# Substitutions in a minibinder against a plasmid stabilization system protein

The binder covers a surface of the target made of strands, the loops beside them and the edge of a helix, with hydrophobic side chains lying among acidic ones. The target is a plasmid stabilization system protein from Euryarchaeota. The binder is an 88-residue miniprotein that meets it mainly through helix 5.

Target sequence: MTWEIILTPGAERDLKNLPKADGKRIVDELTGLANEPYPRSCVKKLKGHKSMPLYSYRVGQYRIIMTIEDNVMVLFIIEIGGRGKIYRKY

Starting binder sequence: MIDEAVEIMEEFFPSPEEAAKLAEKVLREVADPKDAEELGKLLEKASGSFEGIREALEEIKERLMKKSRRLWIRFIISLKFEIAFVNQ

In silico complex, binder last:
Amino acid sequence: MTWEIILTPGAERDLKNLPKADGKRIVDELTGLANEPYPRSCVKKLKGHKSMPLYSYRVGQYRIIMTIEDNVMVLFIIEIGGRGKIYRKY
Amino acid sequence: MIDEAVEIMEEFFPSPEEAAKLAEKVLREVADPKDAEELGKLLEKASGSFEGIREALEEIKERLMKKSRRLWIRFIISLKFEIAFVNQ
């Protein structure tokens, strides 16, 4: 029923480097996403990542890149960054 | 999860030695230094074949799972991501 949020060390650093209010908003939004029965319906699938599908979730000007691991019910957070940076990288 | 990671390694790496080096790097990022050193030796010793790497990953799973499920998941999913993203 409830998904688990797990961050990479890099995503943890990304979150830590954000303004406190932005970080809190992102955590609150991710917690809400983890309580969704179907998180896939709430995120955008990114093109061009056939071997490992990636998804993005928008919180204001930030994008959160994740994988969705059904077998273990984990939303695995890979990167958190501004829209421009994320768009160029992903 | 292990089988998927090895399948991706075989697809994208020219040699199991290079794949093992990436796995060692990821292990150092997610596990404490002592565990990373000990478990990294399993990968180095096994790096002659992809099947050897698969067996090493099974033992790494057992040892990391004893500490926490989250630690194992961070390692194996980070590994899959690094393999797939770096080689695309």

All structures and outcomes here reflect a computed picture of the interface, and none comes from an experiment. Each variant is built on, and compared with, the best design up to that point, called the current lead.

## 1. Ala84 to Ile

Changing Ala84 to Ile, late in helix 5, gives a better predicted binder. Alanine only grazes target Ser51 and Met52, whereas isoleucine rests against His49 and Ser51 in the same loop. Binder Phe85 also gains contact with target Gly48 and Met52, although some contacts of binder Lys80, Phe81 and Phe85 disappear. The larger hydrophobic side chain probably fills space beside the loop. This variant becomes the current lead.

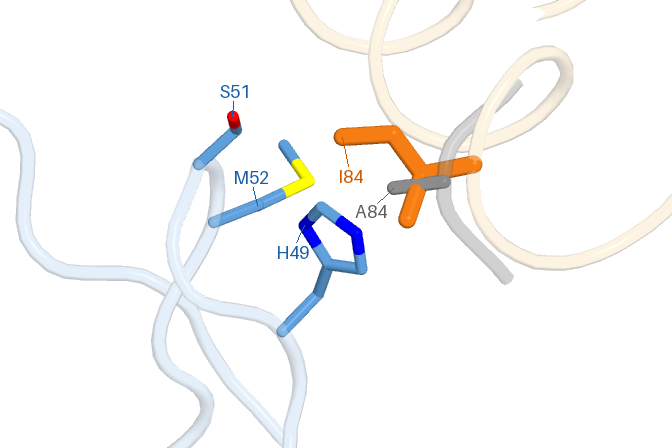
Binder Ala84 to Ile is shown with target His49, Ser51 and Met52, with the old side chain in gray, the new one in orange and target residues in blue. Only one of the repeated predictions is pictured each time, with dashes for its possible hydrogen bonds; some don't hold up in repeat predictions, and the text doesn't count them.

## 2. Ser78 to Thr

With Ser78 to Thr in helix 5, predicted binding is essentially unchanged. Serine makes only glancing contact with target Thr8 and Phe76, and threonine adds an equally faint touch on target Pro9. The extra methyl group seems to bury little surface here, and the current lead keeps serine.

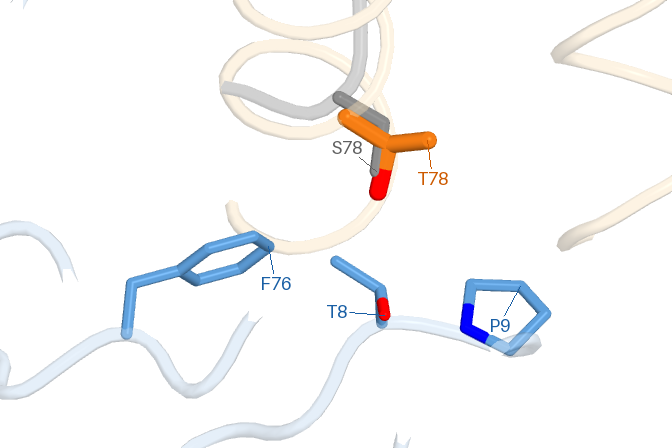
Binder Ser78 to Thr is shown near target Thr8, Pro9 and Phe76.

## 3. Arg70 to Pro

Arg70 to Pro, in helix 5, is predicted to impair binding. Arginine engages a target strand through a salt bridge to Glu4, a hydrogen bond to the Ile5 backbone and contact with Ile6. Proline hardly reaches this strand and can form neither polar interaction. Lacking a backbone amide hydrogen, it may also disturb the helix.

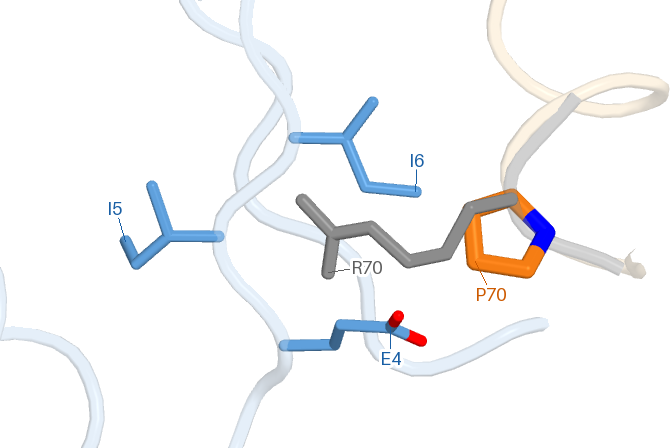
Binder Arg70 to Pro appears beside target Glu4, Ile5 and Ile6.

## 4. Glu4 to Tyr and Phe81 to Leu

When binder Glu4 to Tyr in helix 1 is paired with Phe81 to Leu in helix 5, predicted affinity decreases sharply. The tyrosine hydrogen-bonds to the backbone of target Ser51, a residue the glutamate only brushes. Leucine retains the phenylalanine's contacts with target Met52 and Ile78 and adds target Phe76. These contacts do not explain the decline. The aromatic ring may fill its site better, but the effects of the two substitutions cannot be separated.

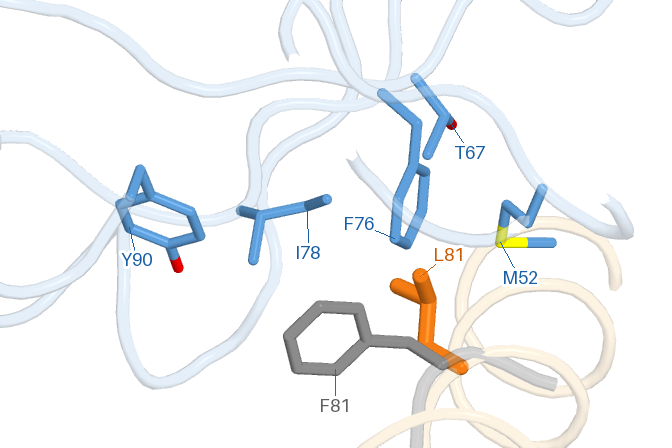
Binder Phe81 to Leu is shown among target Met52, Thr67, Phe76, Ile78 and Tyr90.

## 5. Ile73 to Lys

The modelled interaction gets weaker with Ile73 to Lys in helix 5. Isoleucine sits on a hydrophobic patch of target Ile6, Val72 and Val74. Lysine still reaches the patch and forms a salt bridge with target Glu4, but binder Arg69 loses its own bridge to that glutamate and its hydrogen bond to the target Val72 backbone. The new charge seems to displace an existing interaction while suiting the nonpolar patch less well.

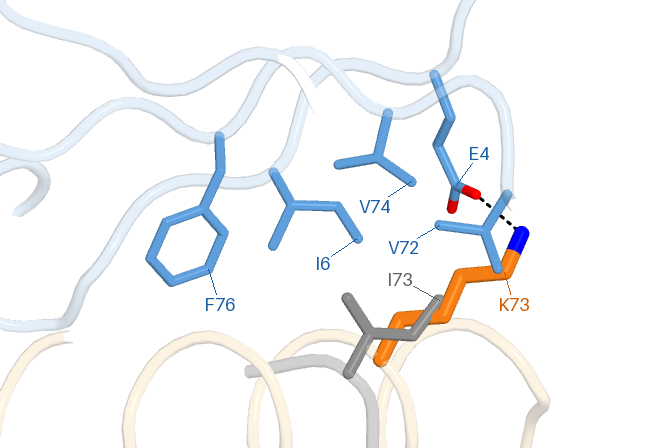
Binder Ile73 to Lys is drawn with target Glu4, Ile6, Val72, Val74 and Phe76.

## 6. Arg70 to Trp

The Arg70 to Trp variant is a poorer predicted binder. Tryptophan lies against target Glu4, Ile6 and Val74, but gives up arginine's salt bridge and backbone hydrogen bond. Neighbouring binder Arg69 also loses its polar links to target Glu4 and Val72. Together with the proline result, this suggests that the site favors charge pairing and hydrogen bonding, which bulk does not replace.

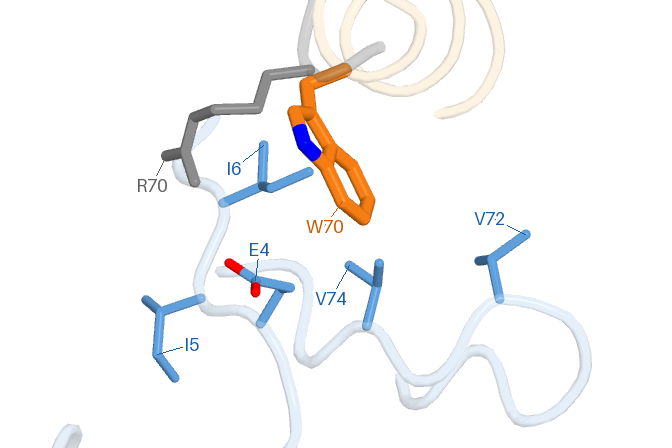
Binder Arg70 to Trp is shown with target Glu4, Ile5, Ile6, Val72 and Val74.

## 7. Ile8 to Leu and Ile84 to Leu

Combining Ile8 to Leu in helix 1 with Ile84 to Leu leaves predicted binding about the same. Binder Leu8 meets target Ser51 more lightly than isoleucine does, while binder Leu84 preserves the contacts with target His49 and Ser51. Both positions appear to tolerate a similar aliphatic side chain, although opposing effects could cancel. The current lead stays as it is.

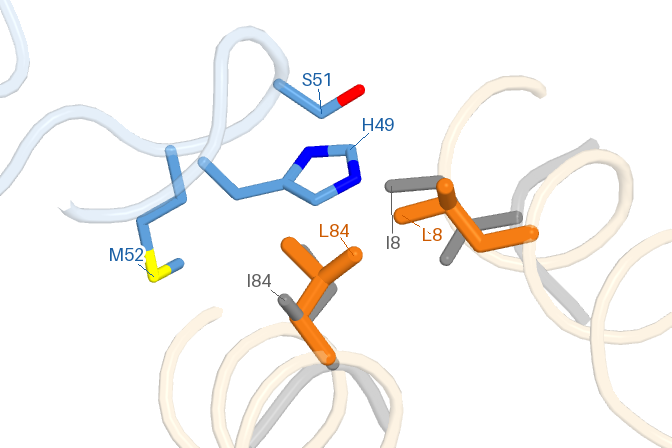
Binder Ile84 to Leu and Ile8 to Leu appear with target His49, Ser51 and Met52.

## 8. Arg74 to Pro

Predicted binding is reduced by Arg74 to Pro, within helix 5. Arginine lies along target Ile6 and Pro9, hydrogen-bonds to the target Leu7 backbone and forms a salt bridge with target Glu12. Proline keeps only the contact with target Ile6, from which binder Arg70 now withdraws. Lost polar interactions and strain in the helix are both plausible causes.

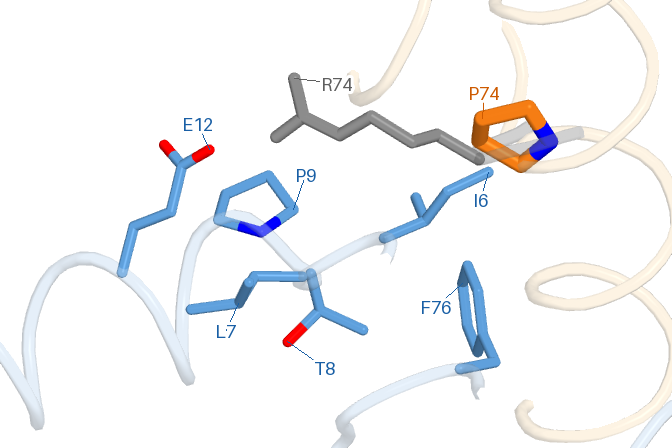
Binder Arg74 to Pro is drawn beside target Ile6, Leu7, Thr8, Pro9, Glu12 and Phe76.

## 9. Ile73 to Trp

Predicted affinity decreases with Ile73 to Trp. The indole ring touches target Val72 and Phe76 but leaves target Ile6 and Val74, which isoleucine covers. Contacts shift elsewhere too, with some gained and others lost, including the hydrogen bond from binder Arg69 to target Val72. Since lysine also fares poorly here, the patch probably prefers a side chain that is both compact and nonpolar.

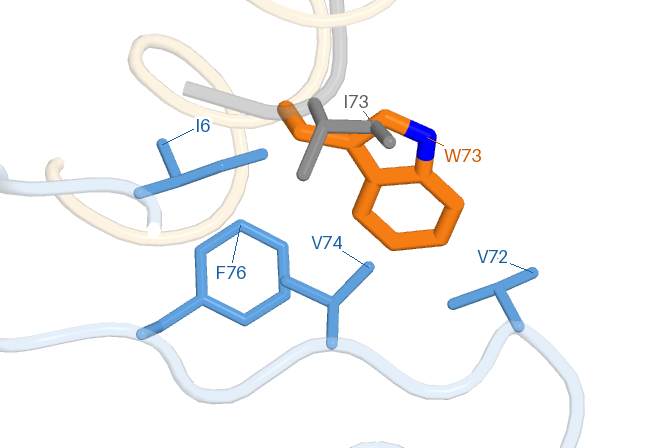
Binder Ile73 to Trp is shown with target Ile6, Val72, Val74 and Phe76.

## 10. Ile84 to Arg

Ile84 to Arg yields a much poorer predicted binder. Arginine hydrogen-bonds to target Ser51 and contacts target Met52, but lacks isoleucine's close fit against His49 and Ser51 in that loop. Binder Phe85 also loses touch with target Gly48. Alongside the alanine and leucine variants, this points to a site suited to a medium-sized hydrophobic group, where a long, charged one may be costly to bury.

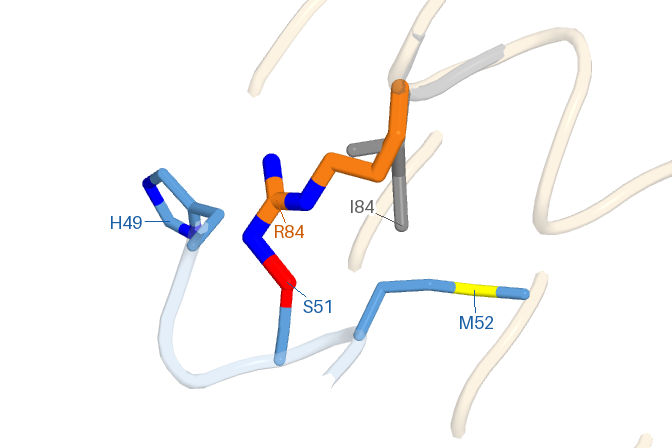
Binder Ile84 to Arg appears next to target His49, Ser51 and Met52.

## 11. Ile77 to Leu

Ile77 to Leu, in helix 5, is predicted to improve binding. Both side chains rest on target Glu69 and Phe76, so the contacts alone offer no explanation. Leucine branches farther from the backbone and generally favors helices more than isoleucine, which may give a steadier helix or a closer fit. The variant becomes the current lead, carrying Leu77 and Ile84.

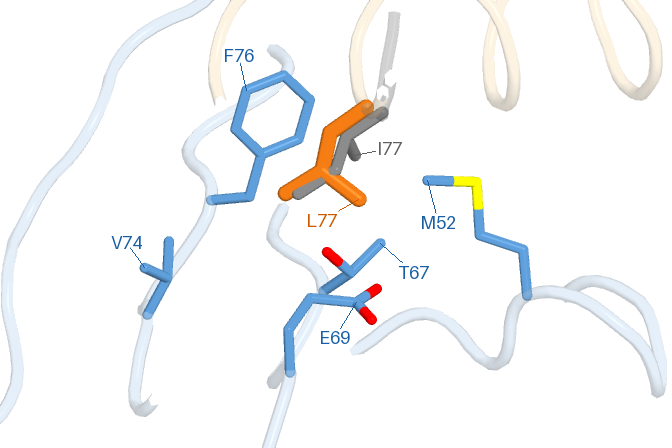
Binder Ile77 to Leu is shown among target Met52, Thr67, Glu69, Val74 and Phe76.

## 12. Leu77 to Val and Phe85 to Asn

With Leu77 to Val and Phe85 to Asn, both in helix 5, the modelled interaction gets far weaker. Valine still meets target Glu69 and Phe76. Asparagine has no lasting contact with the target, whereas phenylalanine spans its Gly48, His49, Met52 and Leu54. Binder Lys80 trades a hydrogen bond to the target Ser51 backbone for a salt bridge with target Glu69. Uncovering the loop is a likely cost, but the smaller valine may contribute too.

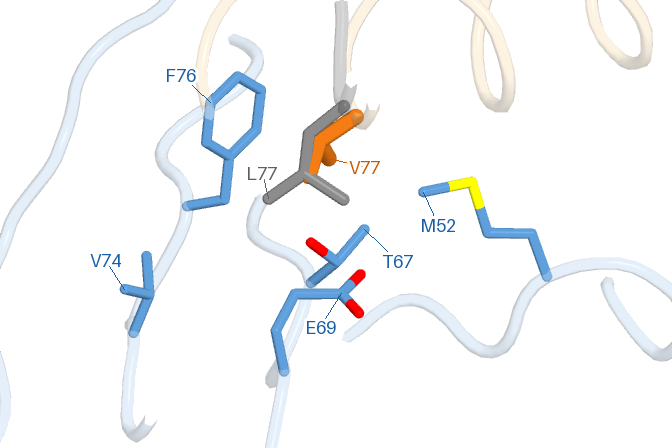
Binder Leu77 to Val is drawn with target Met52, Thr67, Glu69, Val74 and Phe76.

## 13. Phe85 to Ile

Phe85 to Ile reduces predicted binding. Isoleucine maintains none of the ring's contacts with target Gly48, His49, Met52 and Leu54, and binder Phe12 also parts from target His49. Hydrophobicity alone thus seems insufficient, and reaching this loop probably takes the length and flat face of an aromatic side chain.

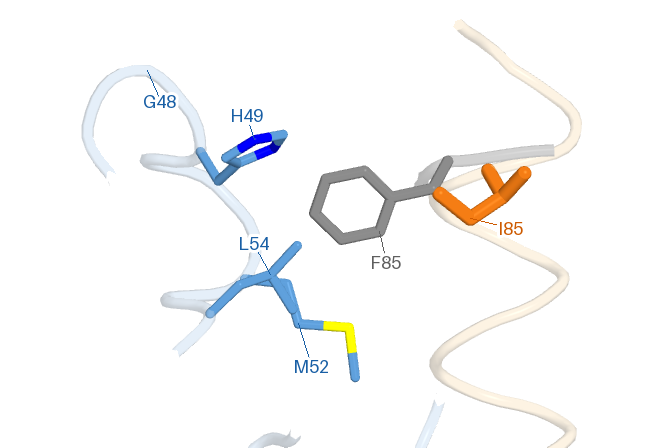
Binder Phe85 to Ile is shown beside target Gly48, His49, Met52 and Leu54.

## 14. Ile8 to Leu and Ser78 to Thr

Predicted affinity increases when Ile8 to Leu is combined with Ser78 to Thr. Leucine keeps the contact with target Ser51. Threonine settles against target Pro9, which serine only skims, and Glu29 in binder helix 2 joins it there, while binder Arg70 loses some contact with target Glu4. Better coverage of the proline may explain the gain. However, both substitutions appear in variants with no clear effect on an earlier lead, and neither can be credited alone. Both are carried into the current lead.

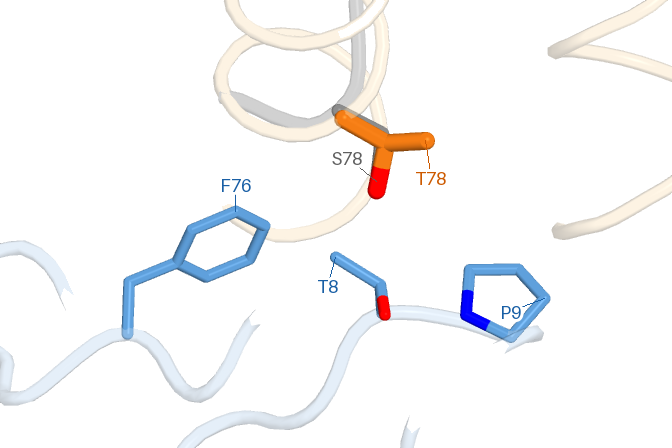
Binder Ser78 to Thr appears with target Thr8, Pro9 and Phe76.

## 15. Phe85 to Tyr

After Phe85 to Tyr, predicted binding is effectively unchanged. Tyrosine preserves the ring contacts with target Gly48, His49, Met52 and Leu54 and adds hydrogen bonds to the backbone of target His49 and Met52. Binder Ile84 meanwhile loses contact with target Ser51. That loss, or the cost of stripping water from the hydroxyl, may offset the new bonds. The current lead retains phenylalanine.

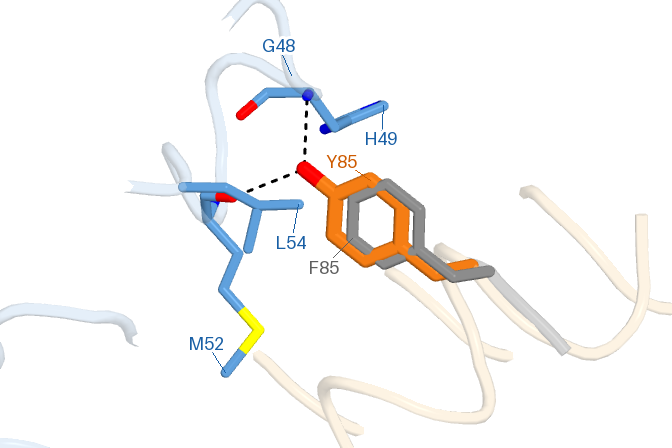
Binder Phe85 to Tyr is drawn with target Gly48, His49, Met52 and Leu54.

## 16. Leu8 to Phe and Phe85 to Gly

Together, Leu8 to Phe and Phe85 to Gly are predicted to impair binding. Binder Phe8 touches target Ser51 as leucine does. Glycine has no side chain to cover the target loop, and binder Ile84 also loses its contact with target Ser51. The result is consistent with a need for a ring at binder position 85, although an effect of position 8 cannot be excluded. Neither substitution is kept.

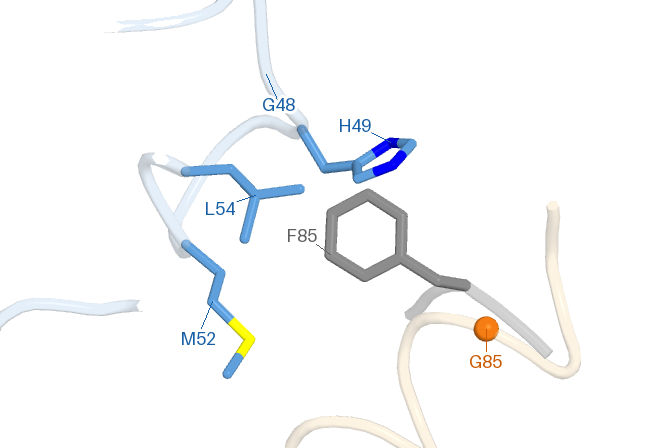
Binder Phe85 to Gly is shown near target Gly48, His49, Met52 and Leu54.

## The final design and what the predictions favor

The best design overall is variant 14, which carries Ile8 to Leu, Ile77 to Leu, Ser78 to Thr and Ala84 to Ile. It is a far better predicted binder than the starting design, and its interface is modelled with confidence.

Final binder sequence: MIDEAVELMEEFFPSPEEAAKLAEKVLREVADPKDAEELGKLLEKASGSFEGIREALEEIKERLMKKSRRLWIRFILTLKFEIIFVNQ

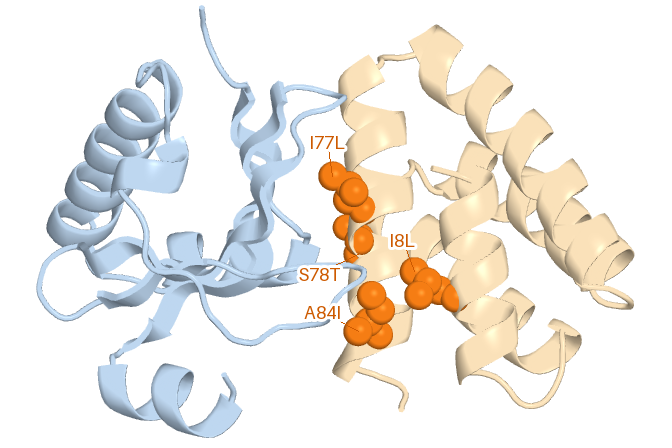
The whole final complex is shown with the target in pale blue, the binder in pale orange and the side chains that differ from the start as orange spheres.

The predictions favor a continuous helix that pairs positive charges with the target's acidic residues and lays hydrophobic side chains over its strands and loop. Binder Arg69 and Arg70 pair with target Glu4, and binder Arg74 with target Glu12, each also hydrogen-bonding to the target backbone. Over the strands, the preferred binder residues are a compact isoleucine at 73 and leucine at 77. Binder Phe81 is worth retaining, though it is tested only in a paired substitution.

At the target loop around His49 and Met52, the predictions favor isoleucine or probably leucine at binder position 84, and phenylalanine or tyrosine at 85. Binder Leu8 and Thr78 are supported only as a pair. The changes to avoid are proline in place of the interface arginines, tryptophan at 70 or 73, positive charge at 73 or 84, and loss of the aromatic ring at 85.